Side-chain replacements in a minibinder against FosX

The starting design is an 87-residue helical minibinder that rests its first two helices against a largely helical patch of the target, the fosfomycin resistance protein FosX from Listeria innocua serovar 6a. All structures and outcomes here are model predictions, and none comes from an experiment.

Target sequence: MISGLSHITLIVKDLNKTTTFLEEIFDAEEIYSSGDDTFSLSKEKFFLIAGLWICIMEGESLQERTYNHIAFQIQAEEMDEYIERIKSLGMEIKPERSRVKGEGRSVYFYDYDNHLFELHAGTLEERLKRYHK

Starting design: HRLTIMEMIQQYFALVDQGLDSAEAQEVWERLRILMKASRKVARAMRKNKNASPEERARMEREAEQLQRDGEALYERLQELARKAAQ

In silico complex, binder last:
């Protein structure tokens, strides 16, 4: 039986640059760095974000931007703080899409490697209540 | 005029893109990284404590200023390393 999400792996051009991105925006905690020792195909680091294991591996950036993304949940009152963090890194916040009334707020932004992230201030239950009437 | 700690880190990455790759420069980045985490904690505490006394606020502001000065010393070292590498 699947018991949950184990980890997500992202391929990034510059491990240290992405470390700053993860730590500043998501309060990520680095728990492992390969350094120059490569037990896998490339240099890598492991982080925890709210208990979720994120692996980053050194490699080429995605060639194109898509709508594929990872969304993290936040409280609505925290949204403005996170927006300031994203802006302080010089990241562009994508225009917010039109929302159905009752949906939680979201912000979207790309990292340096064309991975799309979302911060969402809502729950699945709230979304389904709105959609199901 | 005065760079934030995050702007100092961004300057480090710009220098790396231009060819700076010494162990000393990476050590500077690691130390700036620690200061950035501490600075973010102080900034968060100031925002969450809207009712902080003037004395409490002054203490948090002094802590933030000390972190900024520590960062500036590291940034001066980074600039020195970049000048040497450009020779």
């Amino acid at each position: 039986m699947i018991s949950g999400l184990s980890h997500i792996t992202l391929i990034v051009k510059d491990l240290n640059k992405t470390t700053t991105f993860l730590e500043e925006i998501f309060d990520a905690e680095e728990i492992y760095s390969s350094g120059d020792d490569t037990f896998s195909l490339s240099k890598e680091k492991f982080f925890l974000i709210a208990g979720l294991w994120i692996c980053i591996m050194e490699g080429e950036s995605l060639q194109e931007r898509t709508y594929n993304h990872i969304a993290f949940q936040i409280q609505a009152e925290e949204m403005d703080e996170y927006i300031e963090r994203i802006k302080s890194l010089g990241m562009e916040i994508k225009p917010e899409r039109s929302r159905v009334k009752g949906e939680g707020r979201s912000v979207y932004f790309y990292d340096y490697d064309n991975h799309l992230f979302e911060l969402h201030a809502g729950t699945l239950e709230e979304r389904l209540k709105r959609y199901h009437k | 005029h005065r760079l934030t700690i995050m702007e100092m880190i961004q300057q480090y990455f710009a220098l790396v893109d231009q060819g700076l790759d010494s162990a000393e420069a990476q050590e500077v980045w690691e130390r700036l990284r620690i200061l950035m985490k501490a600075s973010r904690k102080v900034a968060r505490a100031m925002r969450k404590n809207k009712n902080a006394s003037p004395e409490e606020r002054a203490r948090m502001e002094r802590e933030a200023e000390q972190l900024q000065r520590d960062g500036e010393a590291l940034y001066e070292r980074l600039q020195e390393l970049a000048r040497k590498a450009a020779q």

From binder helix 1, Met6, Gln10 and Phe13 meet a target surface running from Asn16 and Thr20 across to Leu89. Helix 2 lays Trp29 against target Asn16 and Thr19, and Met36 against target Glu24. Its basic residues, Arg33, Lys37, Arg40, Arg44 and Arg47, face the target's acidic Glu23, Glu24, Asp27, Glu30 and Glu81. Each mutant is made from, and compared with, the best design so far, called the template.

1. Asparagine goes in place of binder Met36, which leans on target Glu24 from helix 2. Predicted target binding is enhanced, and this mutant becomes the template. Asn36 hydrogen-bonds to Glu24, and an amide likely suits that carboxylate better than a nonpolar chain does. Binder Trp29 also gains a hydrogen bond to target Thr20, and binder Arg44 a salt bridge to target Glu81.

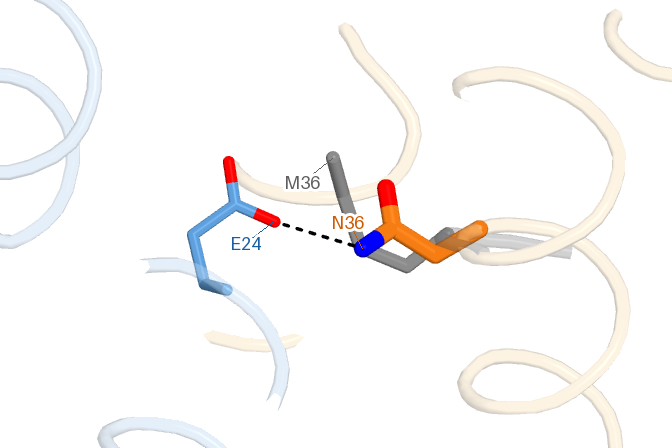
Asparagine (orange) in place of binder Met36 (gray), with target Glu24 (blue). Each close-up shows one of several predicted models, with close polar atoms joined by dashes; some don't hold up in repeat predictions, and the text doesn't count them.

2. Leucine goes in place of binder Met6, which touches target Thr20, Glu24 and Leu89 from helix 1. The replacement pushes predicted binding upward and is carried forward. Leu6 keeps Glu24 and Leu89 and trades Thr20 for target Ser88. Its branched, less flexible chain may fit this spot better, although the new bonds from binder Trp29 and Arg44 lapse.

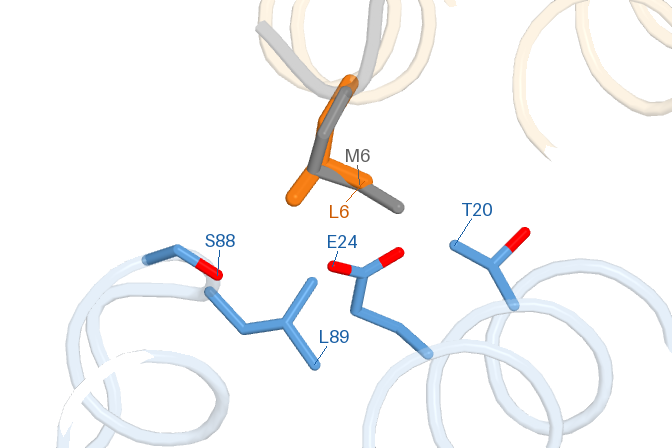
Leucine in place of binder Met6, with target Thr20, Glu24, Ser88 and Leu89.

3. Tyrosine goes in place of binder Trp29, on helix 2, which in this template rests only on target Asn16. The modeled complex suggests that this probably loosens binding, so the template stays. Tyr29 still touches Asn16, but binder Lys37 loses target Glu23 and binder Gln10 loses its hydrogen bond to the target's Ser88 backbone. Any cost may therefore be indirect.

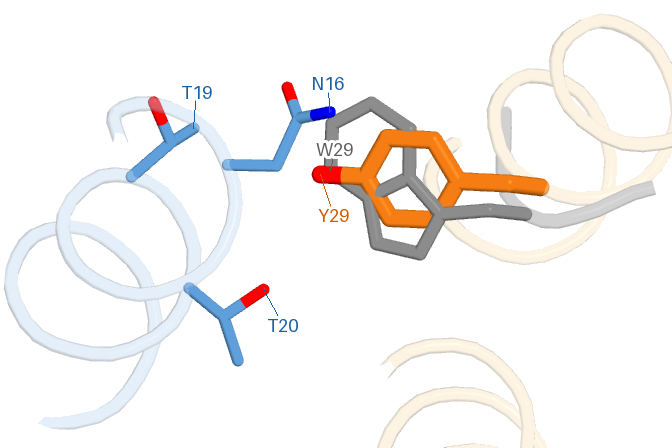
Tyrosine in place of binder Trp29, with target Asn16, Thr19 and Thr20.

4. Tyrosine goes in place of binder Arg40, on helix 2, which forms salt bridges with target Glu24 and Asp27 and hydrogen-bonds to the target backbone at Glu23 and Glu24. This sequence is predicted to bind far more loosely and is dropped. Tyr40 touches and hydrogen-bonds to Glu24, but the salt bridges and backbone bonds vanish. A neutral ring apparently cannot stand in for a charged group that donates hydrogen bonds in several directions.

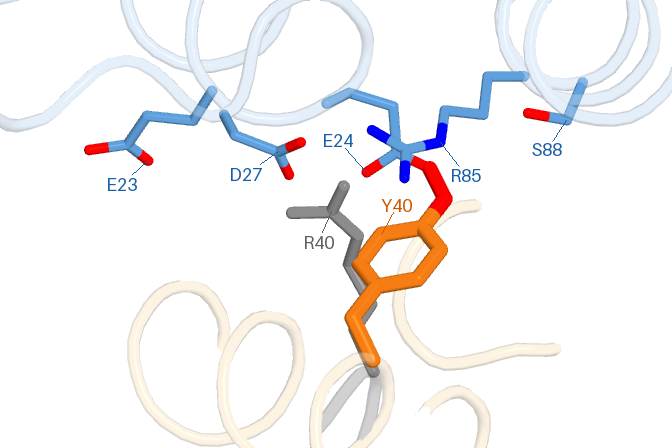
Tyrosine in place of binder Arg40, with target Glu23, Glu24, Asp27, Arg85 and Ser88.

5. Glutamate goes in place of binder Lys84, on helix 3, which has no lasting contact with the target. The predicted effect on binding is negligible, and the template stays. Glu84 makes no stable contact either, which likely explains why reversing the charge matters so little.

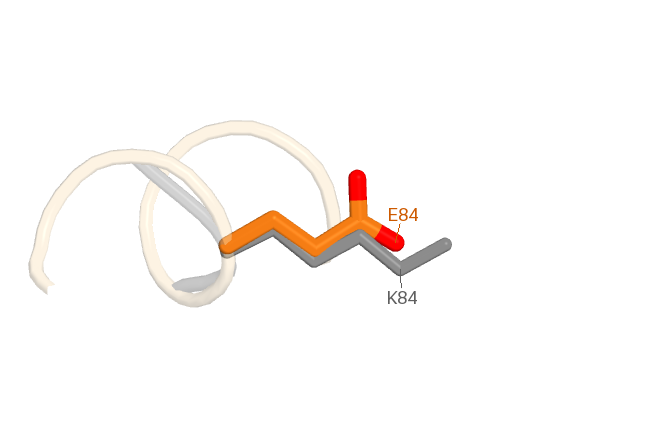
Glutamate in place of binder Lys84, with no target residue near enough to draw.

6. Glutamine goes in place of binder Phe13, whose ring covers target Asn16, Lys17 and Thr20 from helix 1. Predicted target binding is diminished, and phenylalanine stays. Gln13 touches Lys17 and hydrogen-bonds to Thr20 but leaves Asn16, which bonds to binder Gln26 instead. The new hydrogen bonds bring no net benefit, and binder Gln10 loses its bond to the target's Ser88 backbone.

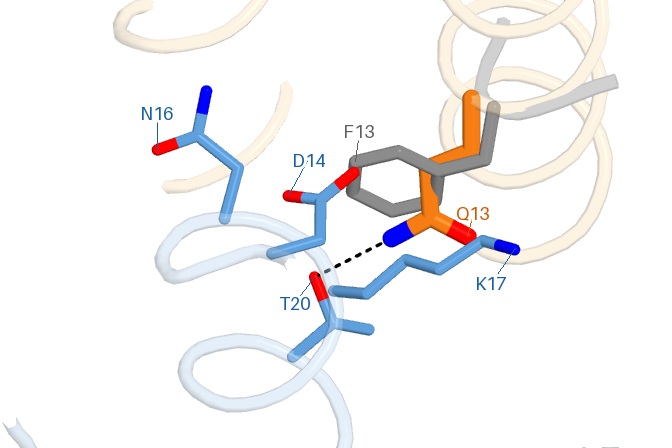
Glutamine in place of binder Phe13, with target Asp14, Asn16, Lys17 and Thr20.

7. Glutamine goes in place of binder Arg44, on helix 2, which pairs with target Asp27 while lying near the like charge of target Arg85. Basically, predicted binding goes nowhere, and the template stays. Gln44 holds no lasting contact, and binder Arg47 loses its salt bridge to target Glu81. Relief from repulsion may offset the lost attraction.

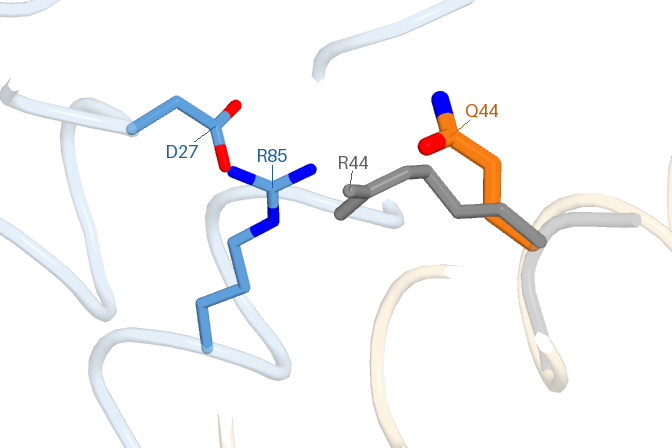
Glutamine in place of binder Arg44, with target Asp27 and Arg85.

8. Glutamate goes in place of binder Gln26, on helix 2, which only grazes target Asn16. The modeled complex suggests that this tightens binding, and the mutant becomes the template. Glu26 hydrogen-bonds to Asn16, and binder Trp29 regains its hydrogen bond to target Thr20. A carboxylate is a stronger acceptor than an amide, which may steady this end of the helix.

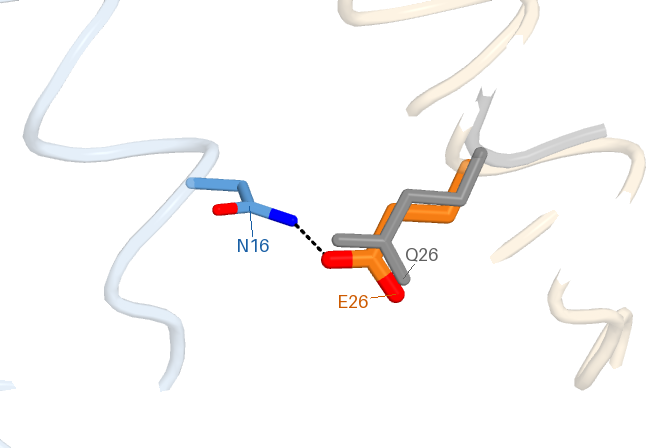
Glutamate in place of binder Gln26, with target Asn16.

9. Arginine goes in place of binder Lys48, a helix 2 residue without a regular partner on the target. This sequence is predicted to bind about as tightly as the template and is not kept. Arg48 finds no partner either, so exchanging one positive side chain for another presumably changes little.

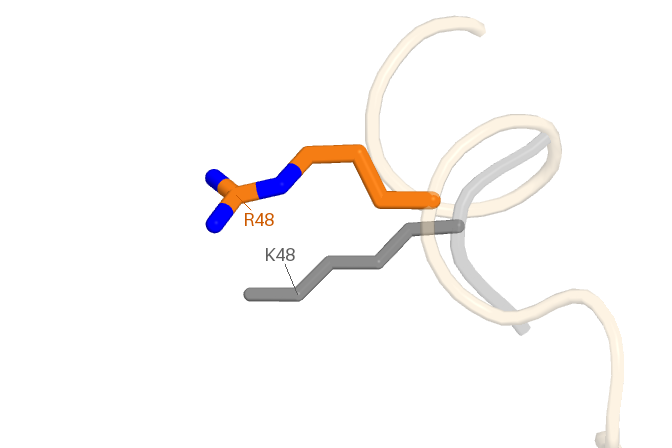
Arginine in place of binder Lys48, with no target residue near enough to draw.

10. Tyrosine again goes in place of binder Trp29, which now lies against target Asn16 and Thr19 and hydrogen-bonds to target Thr20. The predicted effect is unfavorable, and tryptophan stays. Tyr29 touches Asn16 and bonds to its backbone but gives up Thr19 and Thr20. The smaller ring seems unable to match the indole's combination of broad surface and well-placed donor.

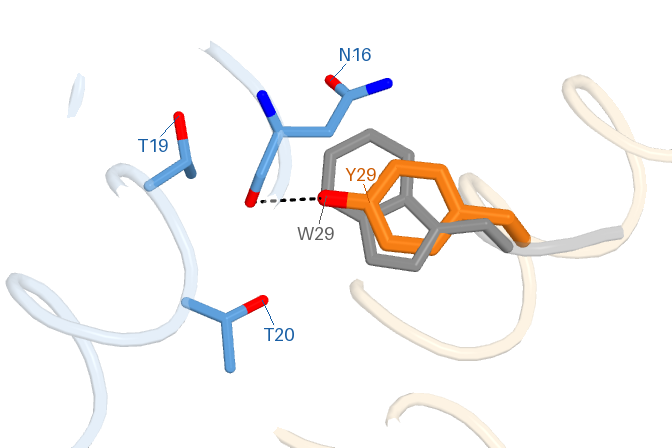
Tyrosine in place of binder Trp29, with target Asn16, Thr19 and Thr20.

11. Leucine goes in place of binder Trp29, the residue spanning target Asn16, Thr19 and Thr20. Predicted target binding is greatly diminished, and the mutant is dropped. Leu29 makes no lasting contact, and binder Phe13 and Glu26 also lose Asn16. With the tyrosine results, this suggests that the large ring both reaches the target and helps seat its neighbors.

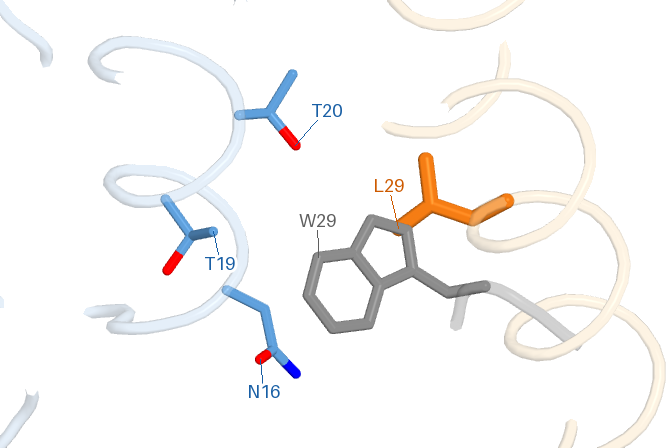
Leucine in place of binder Trp29, with target Asn16, Thr19 and Thr20.

12. Arginine goes in place of binder Lys37, on helix 2, which lies along target Glu23 and forms a salt bridge with it. The replacement leaves predicted binding about where it is, and lysine stays. Arg37 loses the close packing but keeps the salt bridge, so either positive side chain appears to serve.

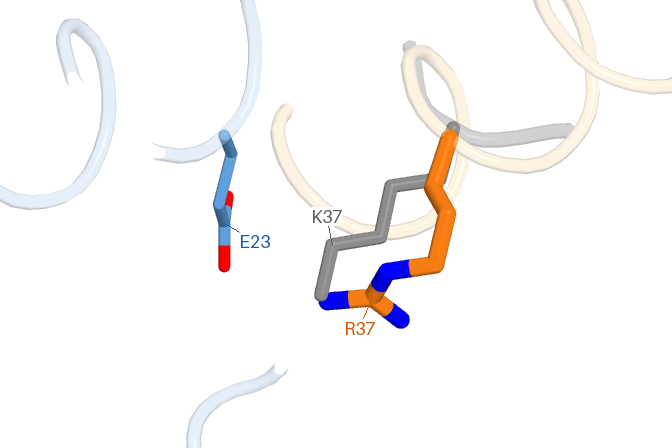
Arginine in place of binder Lys37, with target Glu23.

13. Asparagine goes in place of binder Arg33, on helix 2, which forms salt bridges with target Glu23 and Glu30 near the like charge of target Lys45. The modeled complex suggests that this loosens binding, so the template stays. Asn33 hydrogen-bonds to Glu23 but is neutral and likely too short to reach Glu30.

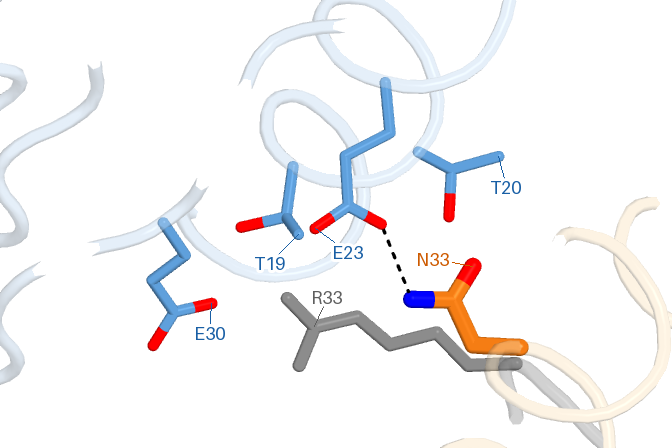
Asparagine in place of binder Arg33, with target Thr19, Thr20, Glu23 and Glu30.

14. Histidine goes in place of binder Arg33, the partner of target Glu23 and Glu30. This sequence is predicted to bind more loosely and is dropped. His33, like asparagine, keeps only a hydrogen bond to Glu23. A short, mostly uncharged ring seems a poor substitute between these carboxylates.

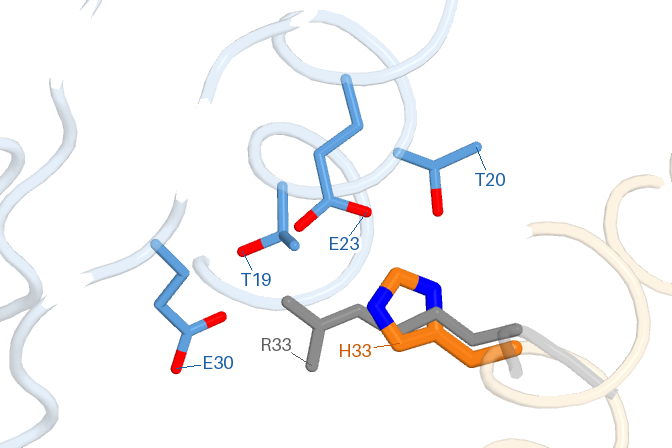
Histidine in place of binder Arg33, with target Thr19, Thr20, Glu23 and Glu30.

15. Aspartate goes in place of binder Phe13, which sits over target Asn16, Lys17 and Thr20. No clear effect on binding is predicted, and the template stays. Asp13 touches only Lys17, so the ring appears dispensable. Attraction to that lysine might compensate, but no salt bridge appears, and the contacts do not explain why aspartate is tolerated when glutamine, in an earlier template, is not.

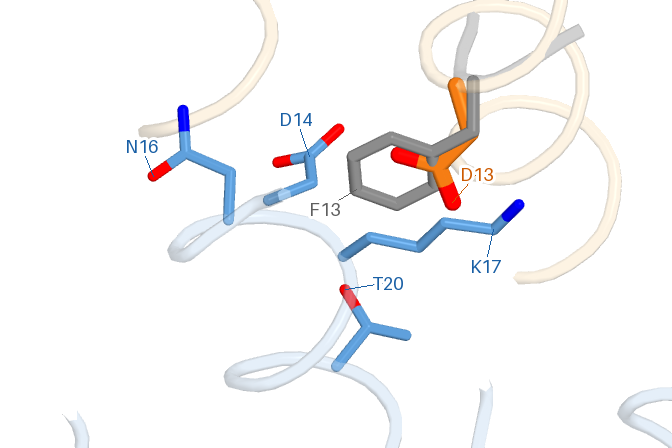
Aspartate in place of binder Phe13, with target Asp14, Asn16, Lys17 and Thr20.

16. Lysine goes in place of binder Arg33, which links target Glu23 and Glu30. Predicted target binding is sharply diminished, and arginine stays. Lys33 pairs with Glu23 alone, and binder Trp29 loses target Thr19 and Thr20. Every replacement tried here loses Glu30, suggesting that arginine's reach and forked tip matter beyond its charge. The disturbance at Trp29 may be why lysine costs the most.

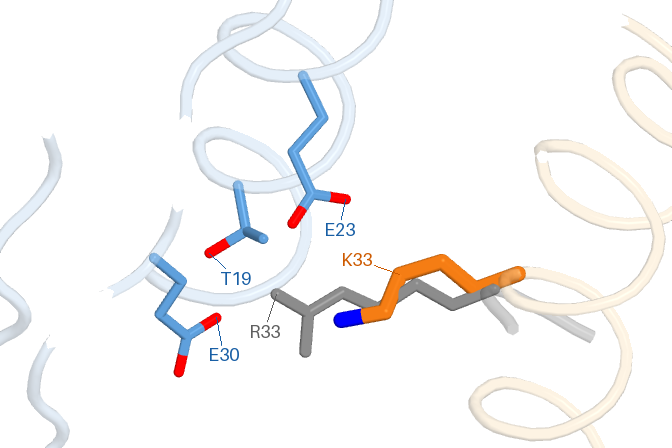
Lysine in place of binder Arg33, with target Thr19, Glu23 and Glu30.

The best design carries leucine in place of Met6, glutamate in place of Gln26 and asparagine in place of Met36. It is predicted to bind far better than the starting design, and its interface is modeled with confidence.

Final design: HRLTILEMIQQYFALVDQGLDSAEAEEVWERLRILNKASRKVARAMRKNKNASPEERARMEREAEQLQRDGEALYERLQELARKAAQ

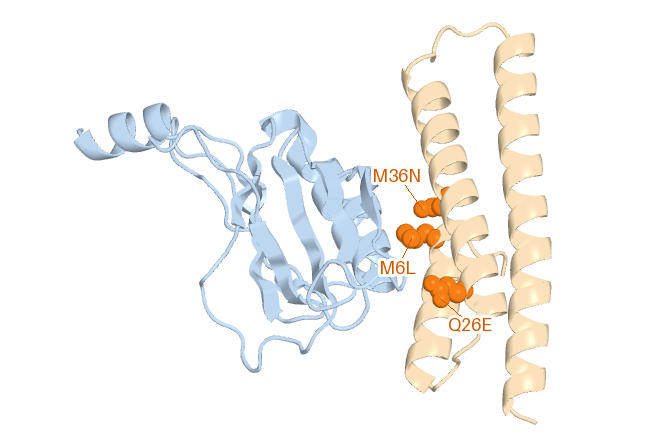
The whole final complex, with the target pale blue, the binder pale orange and the side chains that differ from the start as orange spheres.

Against the target's acidic patch, the predictions favor arginine at binder position 33, spanning Glu23 and Glu30, and at position 40, holding Glu24, Asp27 and the nearby backbone. They favor tryptophan at 29 across target Asn16, Thr19 and Thr20. Around these, they prefer a small amide at 36 for target Glu24, a carboxylate at 26 for target Asn16, and leucine at 6 beside target Ser88 and Leu89.

There is more latitude at binder position 37, which takes lysine or arginine, at 44, which tolerates glutamine, and at 48 and 84, which lack lasting contacts. Position 13 accepts phenylalanine or aspartate but fares worse with glutamine. Above all, the predictions argue against shrinking Trp29, putting tyrosine in place of Arg40, or giving up Arg33, even for a side chain of the same charge.